Design review of an antibody Fv against a bacterial glutaredoxin

The binder covers a largely helical face of glutaredoxin, a small redox protein, along with the loops beside it. This surface combines exposed proline, methionine and aromatic side chains with charges of both signs. All structures here are modelled, and every statement about binding is a prediction drawn from them, with nothing measured.

Target sequence: MKKVTVYTMNCCPYCTAAKKLLQQKGLTFEEVLVAEDDDATWKRLEKETGFKSMPQIFIGEKFVGGYTELARLDQSGELDELVK

Starting Fv: VH: QVQLVQSGAEVKKPGSSVKVSCKASGYNFSNDIMHWVRQAPGQGLEWMGWIYVGDGDTQYNEKFKGRVTITADKSTSTAYMELSSLRSEDTAVYYCARPDGSEMYWGQGTTVTVSS VL: DIQMTQSPSSLSASVGDRVTITCKASQNIRSQLAWYQQKPGKAPKSLISSADNLQSGVPSRFSGSGSGTDFTLTISSLQPEDFATYFCQQKFNDSPTFGQGTKVEIK

Co-folded model of the target and the binder:
């Protein structure tokens, strides 16, 4: 089982939705809550992923996107394969 | 493809209630968020609230708190917005909207006219 | 709630003009700002996400910039189809509020 990491922020509805989706699938994950003023982490994530919003979701070392991308992977069955 | 189809126009009297529906297709409605936004004639967009369909969790704009109720029915893939104690200022086009990555999918809008 | 204030509320411009619309947030929202175009009788259309990310199919004459509290939408050379109302929206928190809009009219 590959490690799932979810970068989140406070007051983030799609962060909540992503975590709920993973919980419903029985998948464990590490949440990394990023403070709103943690400029270094926000800039690092943007440089690595090209995304400026939360959540940012990794399976192992692979960036899979935000909530929308996670939900598409689940709907297609690809999420189950990626975590193996 | 994502489609959001809303119920038809309504004419209401002050003090009554209206319930607008939004039938969704083309995505996993049960595990997503639906927003409701309104626009009074000649005015800007006003966010009313959202629902996370999965567990019914909601957040409302404080302006409408106590008058707005957002619900969803997973079995019909339909979201609802009910606004009570209608006033003439509530005359507007009401939209459902769903973010999808960097895109936003909007319903066609439902005109609600409040007049005596 | 985070208040979003657009300026100007309206402007008159000619085809070919450079148009600049600003949006100011009442607090730091980082880059969590979207821009929309709306034509009469239509639902809004996404133009820009995350302050400067141009949506697919949107002409390159549209651009966005800014972070923190001050944001700008620019149309480098206004075309006839660009006469519309433009809105900003913050997506920084669970209460994503809109600016009041800027109407771009033909001079």
């Amino acid at each position: 089982m590959k490690k799932v990491t979810v970068y989140t922020m406070n007051c983030c509805p799609y962060c909540t939705a992503a975590k709920k989706l993973l919980q419903q699938k029985g998948l464990t994950f590490e949440e990394v809550l990023v403070a709103e003023d943690d400029d270094a982490t926000w800039k690092r994530l943007e440089k690595e992923t090209g995304f400026k919003s939360m959540p940012q979701i990794f399976i192992g070392e692979k960036f899979v996107g935000g909530y929308t991308e996670l939900a598409r992977l689940d709907q297609s069955g690809e999420l189950d394969e990626l975590v193996k | 493809q994502v489609q959001l189809v809303q119920s038809g126009a309504e004419v209401k009297k002050p003090g009554s209630s209206v319930k607008v529906s939004c039938k969704a297709s083309g995505y996993n409605f049960s595990n997503d968020i639906m927003h409701w936004v309104r626009q009074a004639p000649g005015q800007g967009l006003e966010w009313m609230g959202w629902i996370y369909v999965g567990d019914g969790d909601t957040q409302y704009n404080e302006k409408f708190k106590g008058r707005v109720t957002i619900t969803a029915d997973k079995s019909t893939s339909t979201a609802y917005m009910e606004l009570s104690s209608l006033r003439s200022e509530d005359t507007a086009v009401y939209y459902c909207a769903r973010p999808d990555g960097s895109e936003m999918y909007w319903g066609q809008g439902t005109t609600v006219t409040v007049s005596s | 709630d985070i208040q979003m204030t657009q300026s100007p509320s309206s402007l008159s411009a000619s085809v070919g003009d450079r148009v600049t619309i600003t949006c100011k947030a009442s607090q730091n929202i980082r880059s969590q700002l979207a821009w929309y175009q709306q034509k009469p009788g239509k639902a809004p259309k996404s133009l820009i996400s995350s302050a400067d990310n141009l949506q697919s199919g949107v002409p390159s004459r549209f651009s966005g910039s800014g972070s923190g509290t001050d944001f700008t939408l620019t149309i480098s050379s206004l075309q006839p189809e660009d006469f519309a109302t433009y809105f900003c929206q913050q997506k920084f928190n669970d209460s994503p509020t809109f600016g009041q809009g800027t109407k771009v009219e033909i001079k």

Binder residues carry H: or L: for the heavy or light chain, target residues have no prefix, and numbering is sequential along each chain. Each candidate is built on and compared with the template, the best design so far.

The H:Gly101Ser, L:Asp94Asn candidate is predicted to engage the target less strongly than the template. L:Asn94 keeps the backbone hydrogen bond to Cys11 and the packing against Cys11 and Pro13. In CDR-H3, serine trades glycine's backbone bond to Thr68 for a hydrogen bond to Glu69, and neighbouring H:Asp100 loses its salt bridge to Arg72. That disturbance is the likelier cause, though neither change is tested alone.

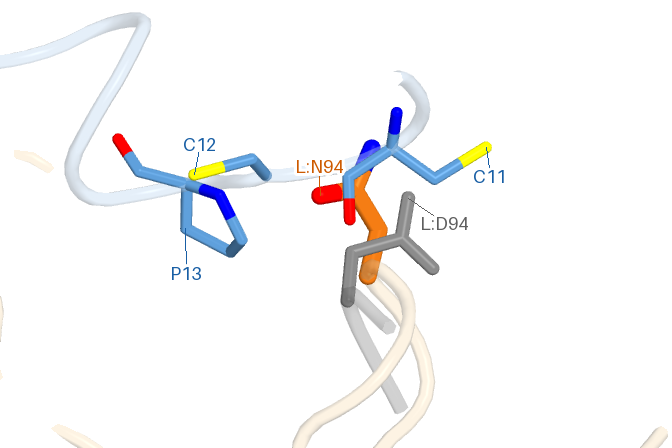
L:Asp94Asn beside Cys11, Cys12 and Pro13, with the old side chain gray, the new one orange and target residues blue. These views use one predicted model apiece and draw its polar contacts as dashes; only those that persist from model to model count as bonds in the text.

The candidate with H:Asp32Met, L:Asp52Glu and L:Phe92Lys is predicted to be strongly affinity-lowering. It has no reliable modelled pose, so only the old contacts are known: H:Asp32 hydrogen-bonds to Tyr14, L:Asp52 pairs with Lys52, and L:Phe92 rests on Met9 and Glu36. Methionine gives up the polar group, glutamate lengthens the acid, and lysine puts charge beside a hydrophobic residue. Any of these could matter.

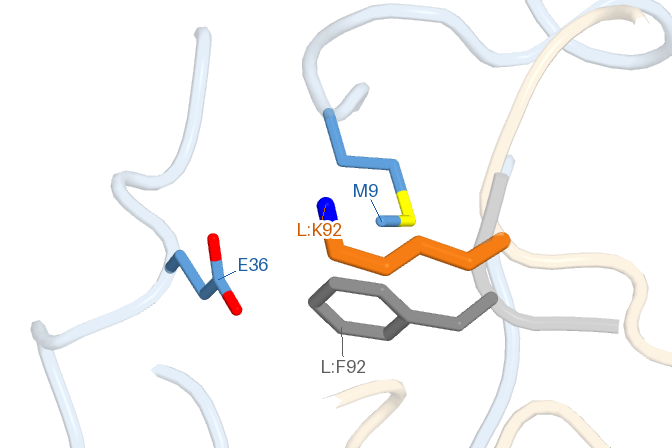
L:Phe92Lys with target Met9 and Glu36.

Assuming the binder acquires L:Arg30Ser, L:Ser50Val and L:Asn93Gln, the complex is expected to be far less stable, and its geometry becomes uncertain. In the template, L:Arg30 bonds to the Glu36 backbone, forms a salt bridge with Asp39 and lies against Trp42. Serine has neither the reach nor the charge for this, making it a natural suspect. However, L:Ser50 also sits against Lys52, while L:Asn93 only grazes Cys11 and Pro13.

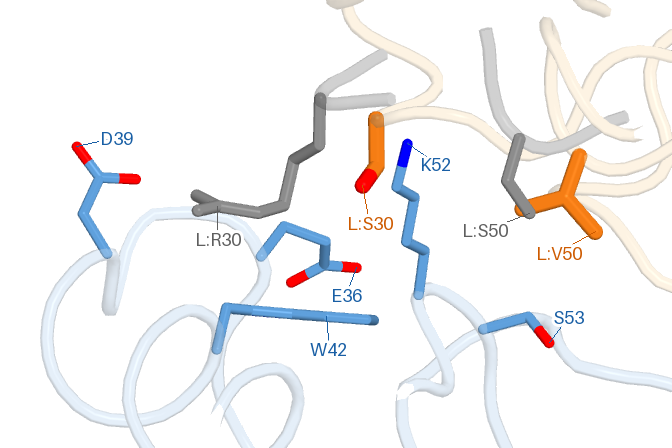
L:Arg30Ser and L:Ser50Val with Glu36, Asp39, Trp42, Lys52 and Ser53.

With H:Tyr52Trp and L:Phe92Ala, the predicted interaction is roughly preserved. The larger heavy-chain ring keeps Ala17 but exchanges Lys20 for Tyr67. Alanine gives up the packing on Met9 and Glu36, only brushing Met9 and Cys11, and H:Ile33 leaves Pro13. The changes may offset each other or both be mild, and neither is kept.

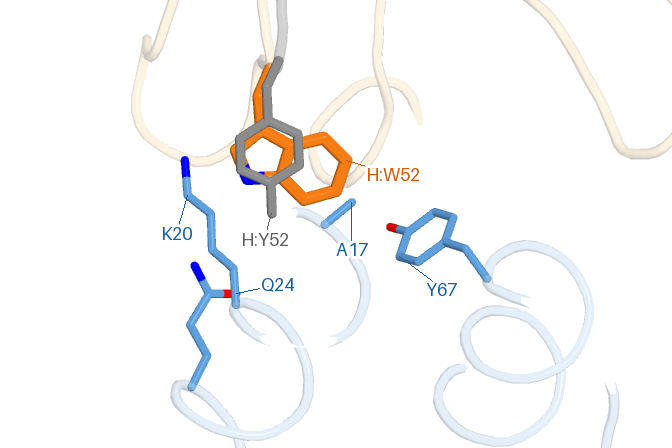
H:Tyr52Trp with Ala17, Lys20, Gln24 and Tyr67.

After H:Asp100Trp and L:Asp94Leu, predicted affinity is much lower, and the model cannot place the binder with confidence. Both changes turn acids into hydrophobic side chains. Tryptophan cannot reproduce the salt bridge to Arg72, and leucine might crowd the spot where L:Asp94 meets Cys11 and Pro13.

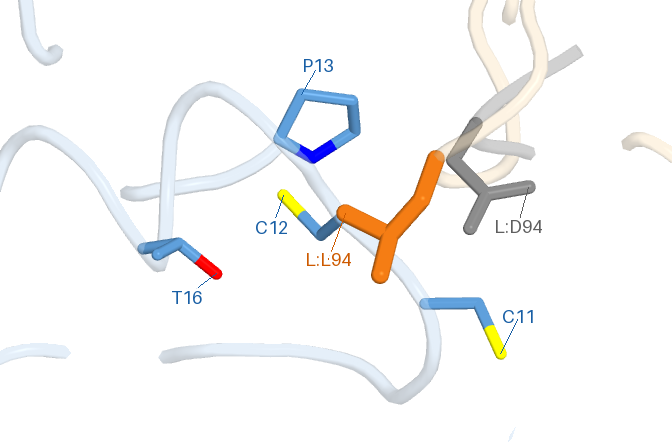
L:Asp94Leu with Cys11, Cys12, Pro13 and Thr16.

Once H:Asp32Glu, H:Ile33Val and H:Asp100Ser are introduced, binding is expected to fall sharply, with no dependable pose. The first two look conservative, but they alter the length of a hydrogen-bond partner of Tyr14 and trim the side chain covering Pro13 and Tyr14. Serine also removes the charge facing Arg72, so the cause is unresolved.

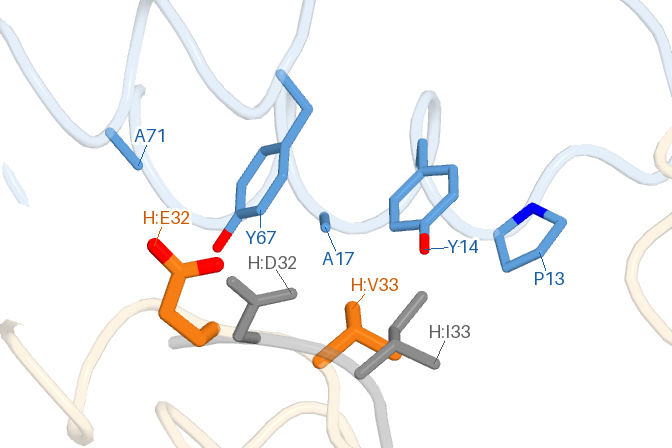
H:Ile33Val and H:Asp32Glu with Pro13, Tyr14, Ala17, Tyr67 and Ala71.

The H:Asp32Arg, H:Tyr52Lys, L:Ser31Leu candidate is predicted to engage the target far less strongly. Its placement is unsettled too. Arginine reverses the charge beside Tyr14, and lysine replaces a ring lying on Ala17 and Lys20, where it could repel the target lysine. The replaced L:Ser31 only skims Lys52.

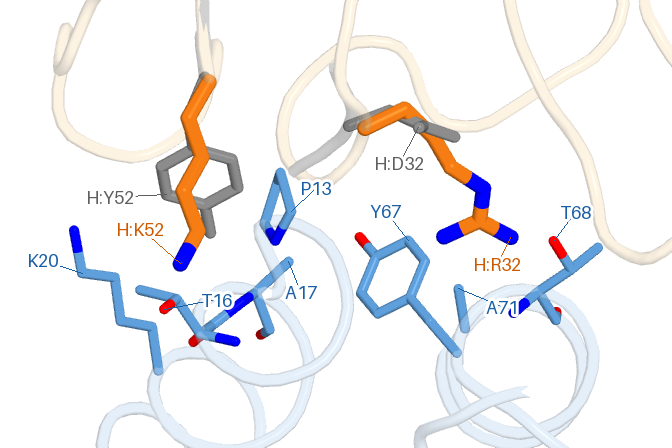
H:Tyr52Lys and H:Asp32Arg laid onto the earlier design's pose, with Pro13, Ala17, Lys20, Tyr67 and Thr68.

The pair H:Asn28Gln and L:Ser50Lys is computed to lower affinity greatly, again without a trustworthy structure. H:Asn28 has only a marginal contact with Gln75, whereas L:Ser50 lies directly against Lys52. A long, positive side chain there may cause both crowding and repulsion.

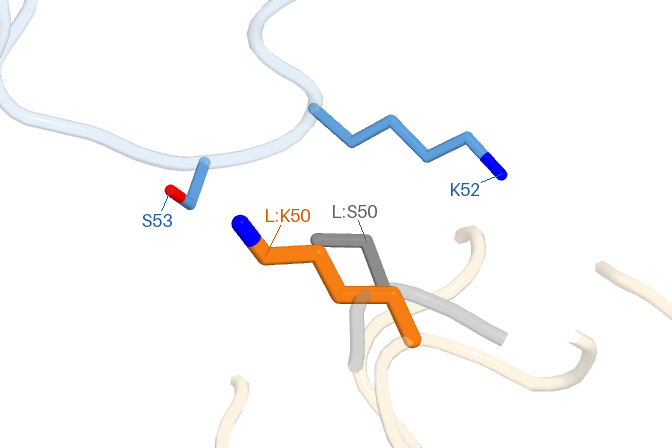
L:Ser50Lys with Lys52 and Ser53.

If the binder acquires L:Phe92Trp, the complex is predicted to be more stable. The indole retains the packing on Met9 and Glu36 and extends to Trp42. This change stands alone, so the gain belongs to it, probably because the broader ring covers more nonpolar surface. The candidate becomes the template.

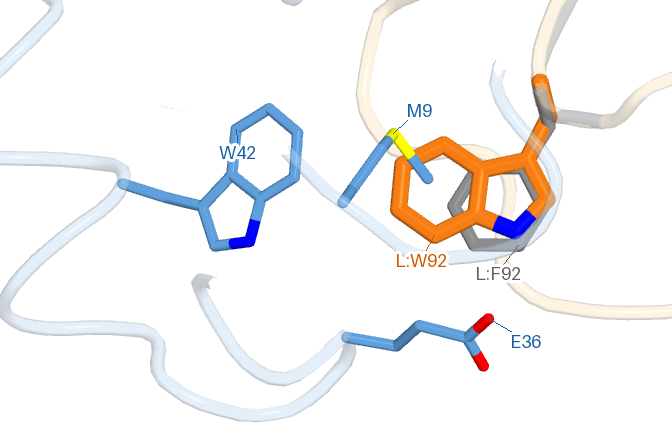
L:Phe92Trp with Met9, Glu36 and Trp42.

With H:Asp32Asn, H:Asp100Thr and L:Asp52Ser, the predicted interaction is greatly weakened, and no convincing pose emerges. H:Asp32 now has only slight contact with Tyr14 and Tyr67, but the other two acids pair with Arg72 and Lys52. Removing these charges together plausibly costs too much attraction to the target's basic residues.

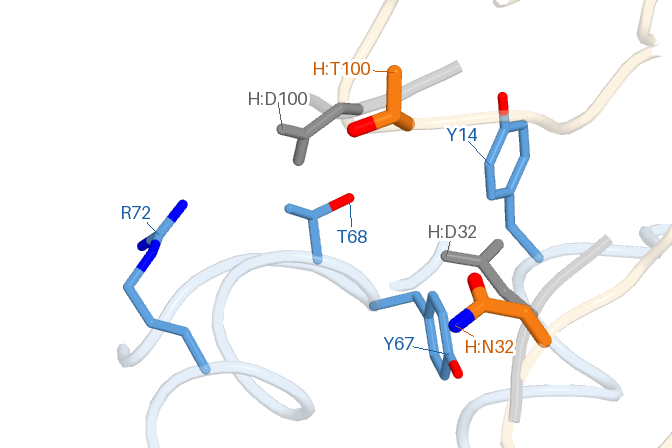
H:Asp100Thr and H:Asp32Asn with Tyr14, Tyr67, Thr68 and Arg72.

After H:Asn28Ser and H:Gly54Trp, predicted affinity is higher. Serine turns a glancing contact with Gln75 into packing and a hydrogen bond. Tryptophan packs against and hydrogen-bonds to Gln24, where glycine makes no lasting contact. Elsewhere, H:His35 gains a hydrogen bond to Tyr14 and H:Asp57 a salt bridge to Lys20, although H:Ile33 leaves Pro13. The gain may come from either new contact or from this wider resettling, and both changes enter the template.

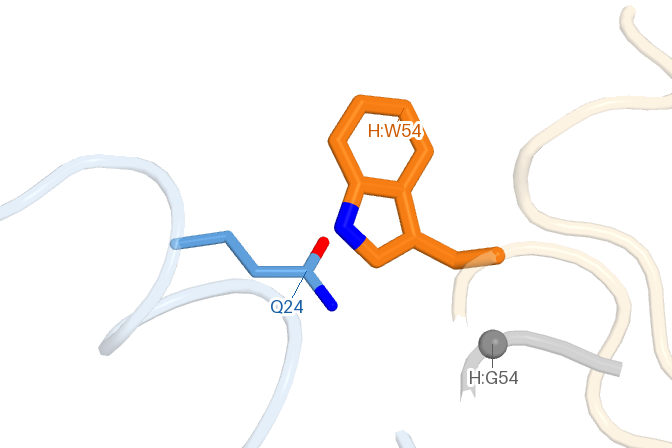
H:Gly54Trp with Gln24.

With H:Trp50Phe, H:Asp57Glu and L:Asn93Gly in place, binding is expected to decrease. Phenylalanine still rests on Pro13 and glutamate still pairs with Lys20, while glycine drops only a faint touch on Pro13. These contacts do not explain the decline, although a smaller ring or a looser CDR-L3 could contribute.

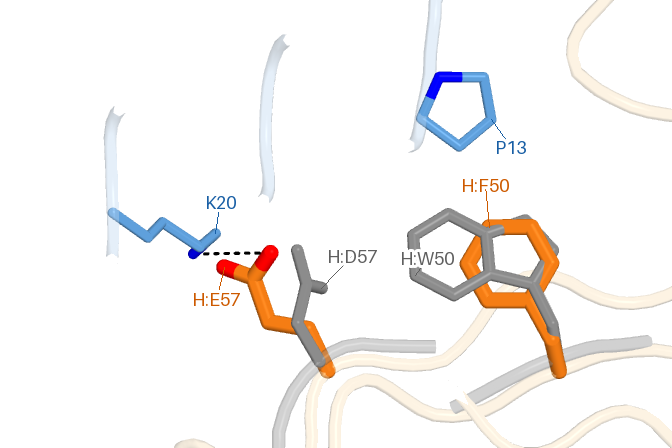
H:Trp50Phe and H:Asp57Glu with Pro13 and Lys20.

The H:Asp57Glu, L:Trp92Phe, L:Asn93Gly candidate is predicted to bind less strongly than the template. The Lys20 salt bridge survives, but phenylalanine loses Trp42, glycine leaves the target, and L:Asp94 loses its backbone bond to Cys11. New contacts from H:Ser28 to Gln75 and H:Asn31 to Leu21 apparently do not compensate. This fits the earlier gain from tryptophan, though the other two changes also appear in the preceding weaker candidate.

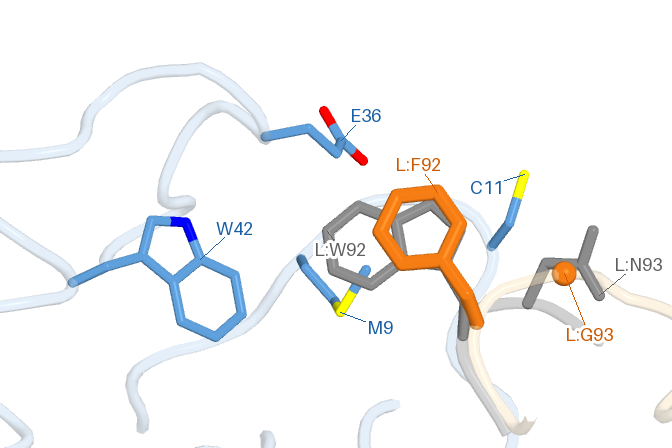
L:Trp92Phe and L:Asn93Gly with Met9, Cys11, Glu36 and Trp42.

H:Asp100Ile alone is predicted to be affinity-lowering. The salt bridge to Arg72 disappears, and isoleucine merely brushes Thr68. The position seems to need a polar partner for the arginine, which a hydrocarbon side chain cannot supply.

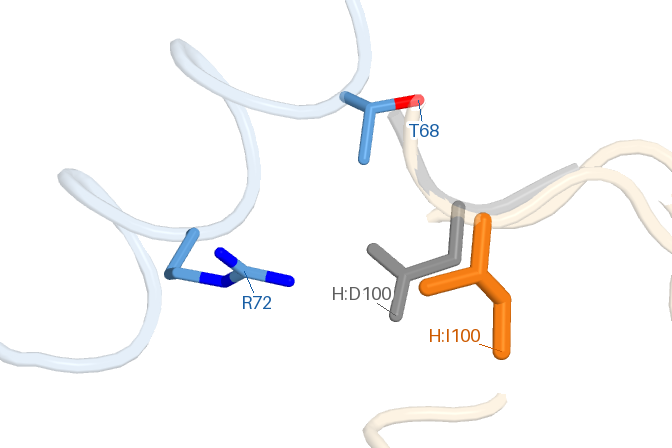
H:Asp100Ile with Thr68 and Arg72.

Should the binder acquire H:His35Gln, the modelled complex is far less stable. Histidine hydrogen-bonds to Tyr14, whereas glutamine makes no persistent target contact. Packing also lapses between H:Ser28 and Gln75, H:Tyr52 and Lys20, and H:Trp54 and Gln24, even as H:Ile33 regains Pro13 and H:Asp100 meets Tyr14. Such widespread effects from one change suggest that histidine helps seat the whole heavy chain.

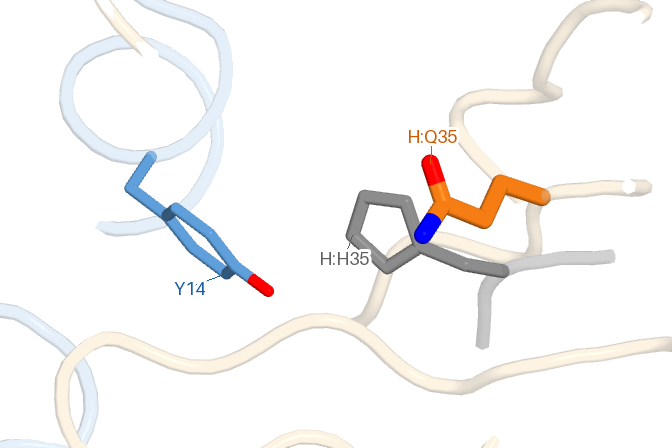
H:His35Gln with Tyr14.

With H:Pro99Asp and L:Ser95Thr, the predicted interaction is weakened. Aspartate keeps proline's packing on Tyr14 and adds hydrogen bonds to it, while L:95 stays clear of the target. H:Asp100 gains a backbone bond to Thr68, L:Ser50 gains one to Lys52, and H:Ile33 returns to Pro13. Yet H:His35 loses Tyr14, H:Asp100 loses Arg72 and H:Gly101 loses Thr68. The new bonds appear to displace more useful ones.

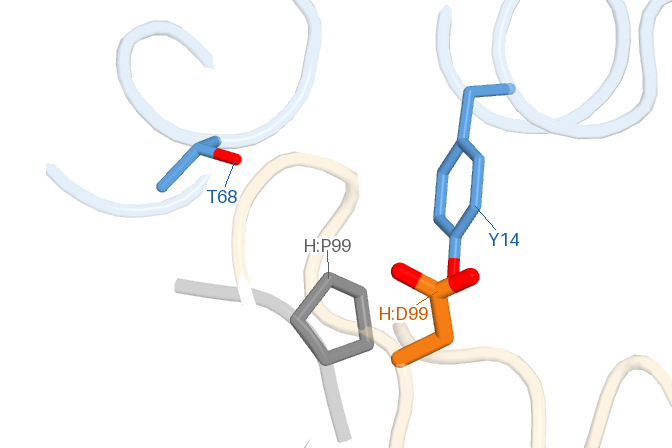
H:Pro99Asp with Tyr14 and Thr68.

After H:Trp54His, H:Pro99Val and H:Asp100Asn, predicted affinity is higher. Histidine keeps the packing and hydrogen bond at Gln24 with a smaller ring, valine maintains nonpolar contact with Tyr14, and H:Ile33 recovers Pro13. Asparagine replaces the Arg72 salt bridge with a hydrogen bond, so a negative charge is dispensable in this combination. No single change can take the credit, and all three are kept.

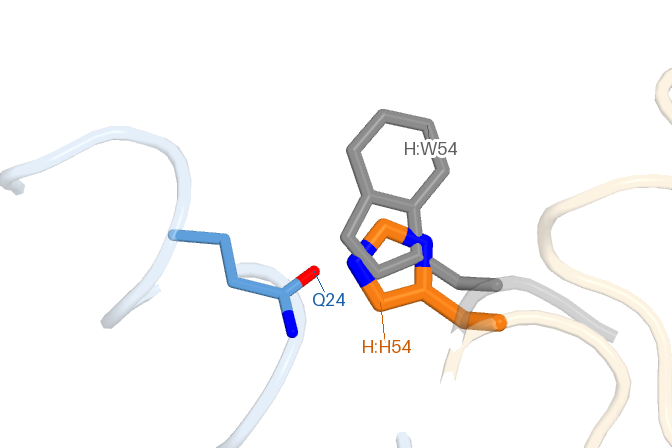
H:Trp54His with Gln24.

This candidate is the best overall, with a confidently modelled interface and far better predicted binding than the starting Fv. It carries H:Asn28Ser, H:Gly54His, H:Pro99Val, H:Asp100Asn and L:Phe92Trp.

Final Fv: VH: QVQLVQSGAEVKKPGSSVKVSCKASGYSFSNDIMHWVRQAPGQGLEWMGWIYVHDGDTQYNEKFKGRVTITADKSTSTAYMELSSLRSEDTAVYYCARVNGSEMYWGQGTTVTVSS VL: DIQMTQSPSSLSASVGDRVTITCKASQNIRSQLAWYQQKPGKAPKSLISSADNLQSGVPSRFSGSGSGTDFTLTISSLQPEDFATYFCQQKWNDSPTFGQGTKVEIK

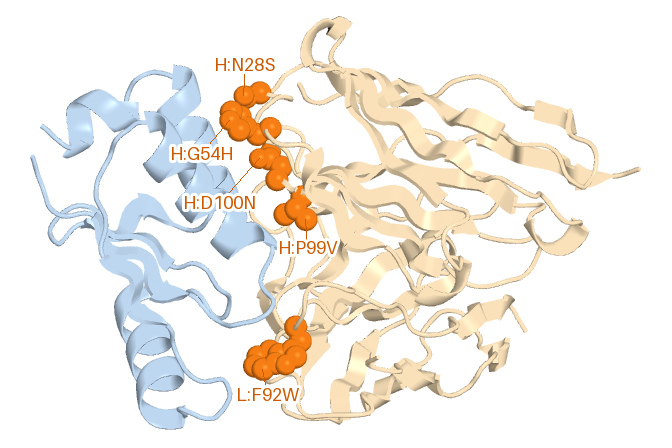
The whole final complex, with the target pale blue, the binder pale orange and side chains that differ from the start as orange spheres.

The predictions favor a binder that surrounds Pro13 and Tyr14 with nonpolar side chains at H:33, H:50 and H:99, and offers Tyr14 a hydrogen bond from H:His35. They favor tryptophan at L:92, spanning Met9, Glu36 and Trp42, and a polar partner for Arg72 at H:100, either aspartate or asparagine. Single changes support the choices at H:35, L:92 and H:100 most directly.

Evidence from combined changes and retained contacts favors serine at H:28 for Gln75, a hydrogen-bonding ring at H:54 for Gln24, and an aromatic at H:52 over Ala17. The best model also keeps acids at H:55 and H:57 for Lys20 and at L:52 for Lys52, L:Arg30 for Asp39, and backbone bonds from H:Asn31 to Tyr67, H:Gly101 to Thr68 and L:Asp94 to Cys11. The predictions discourage replacing H:His35 with glutamine or placing a hydrophobic side chain at H:100. More tentatively, they discourage positive charge beside Lys20 or Lys52, removing several acids at once, and adding hydrogen bonds that displace the existing ones around Tyr14 and Arg72.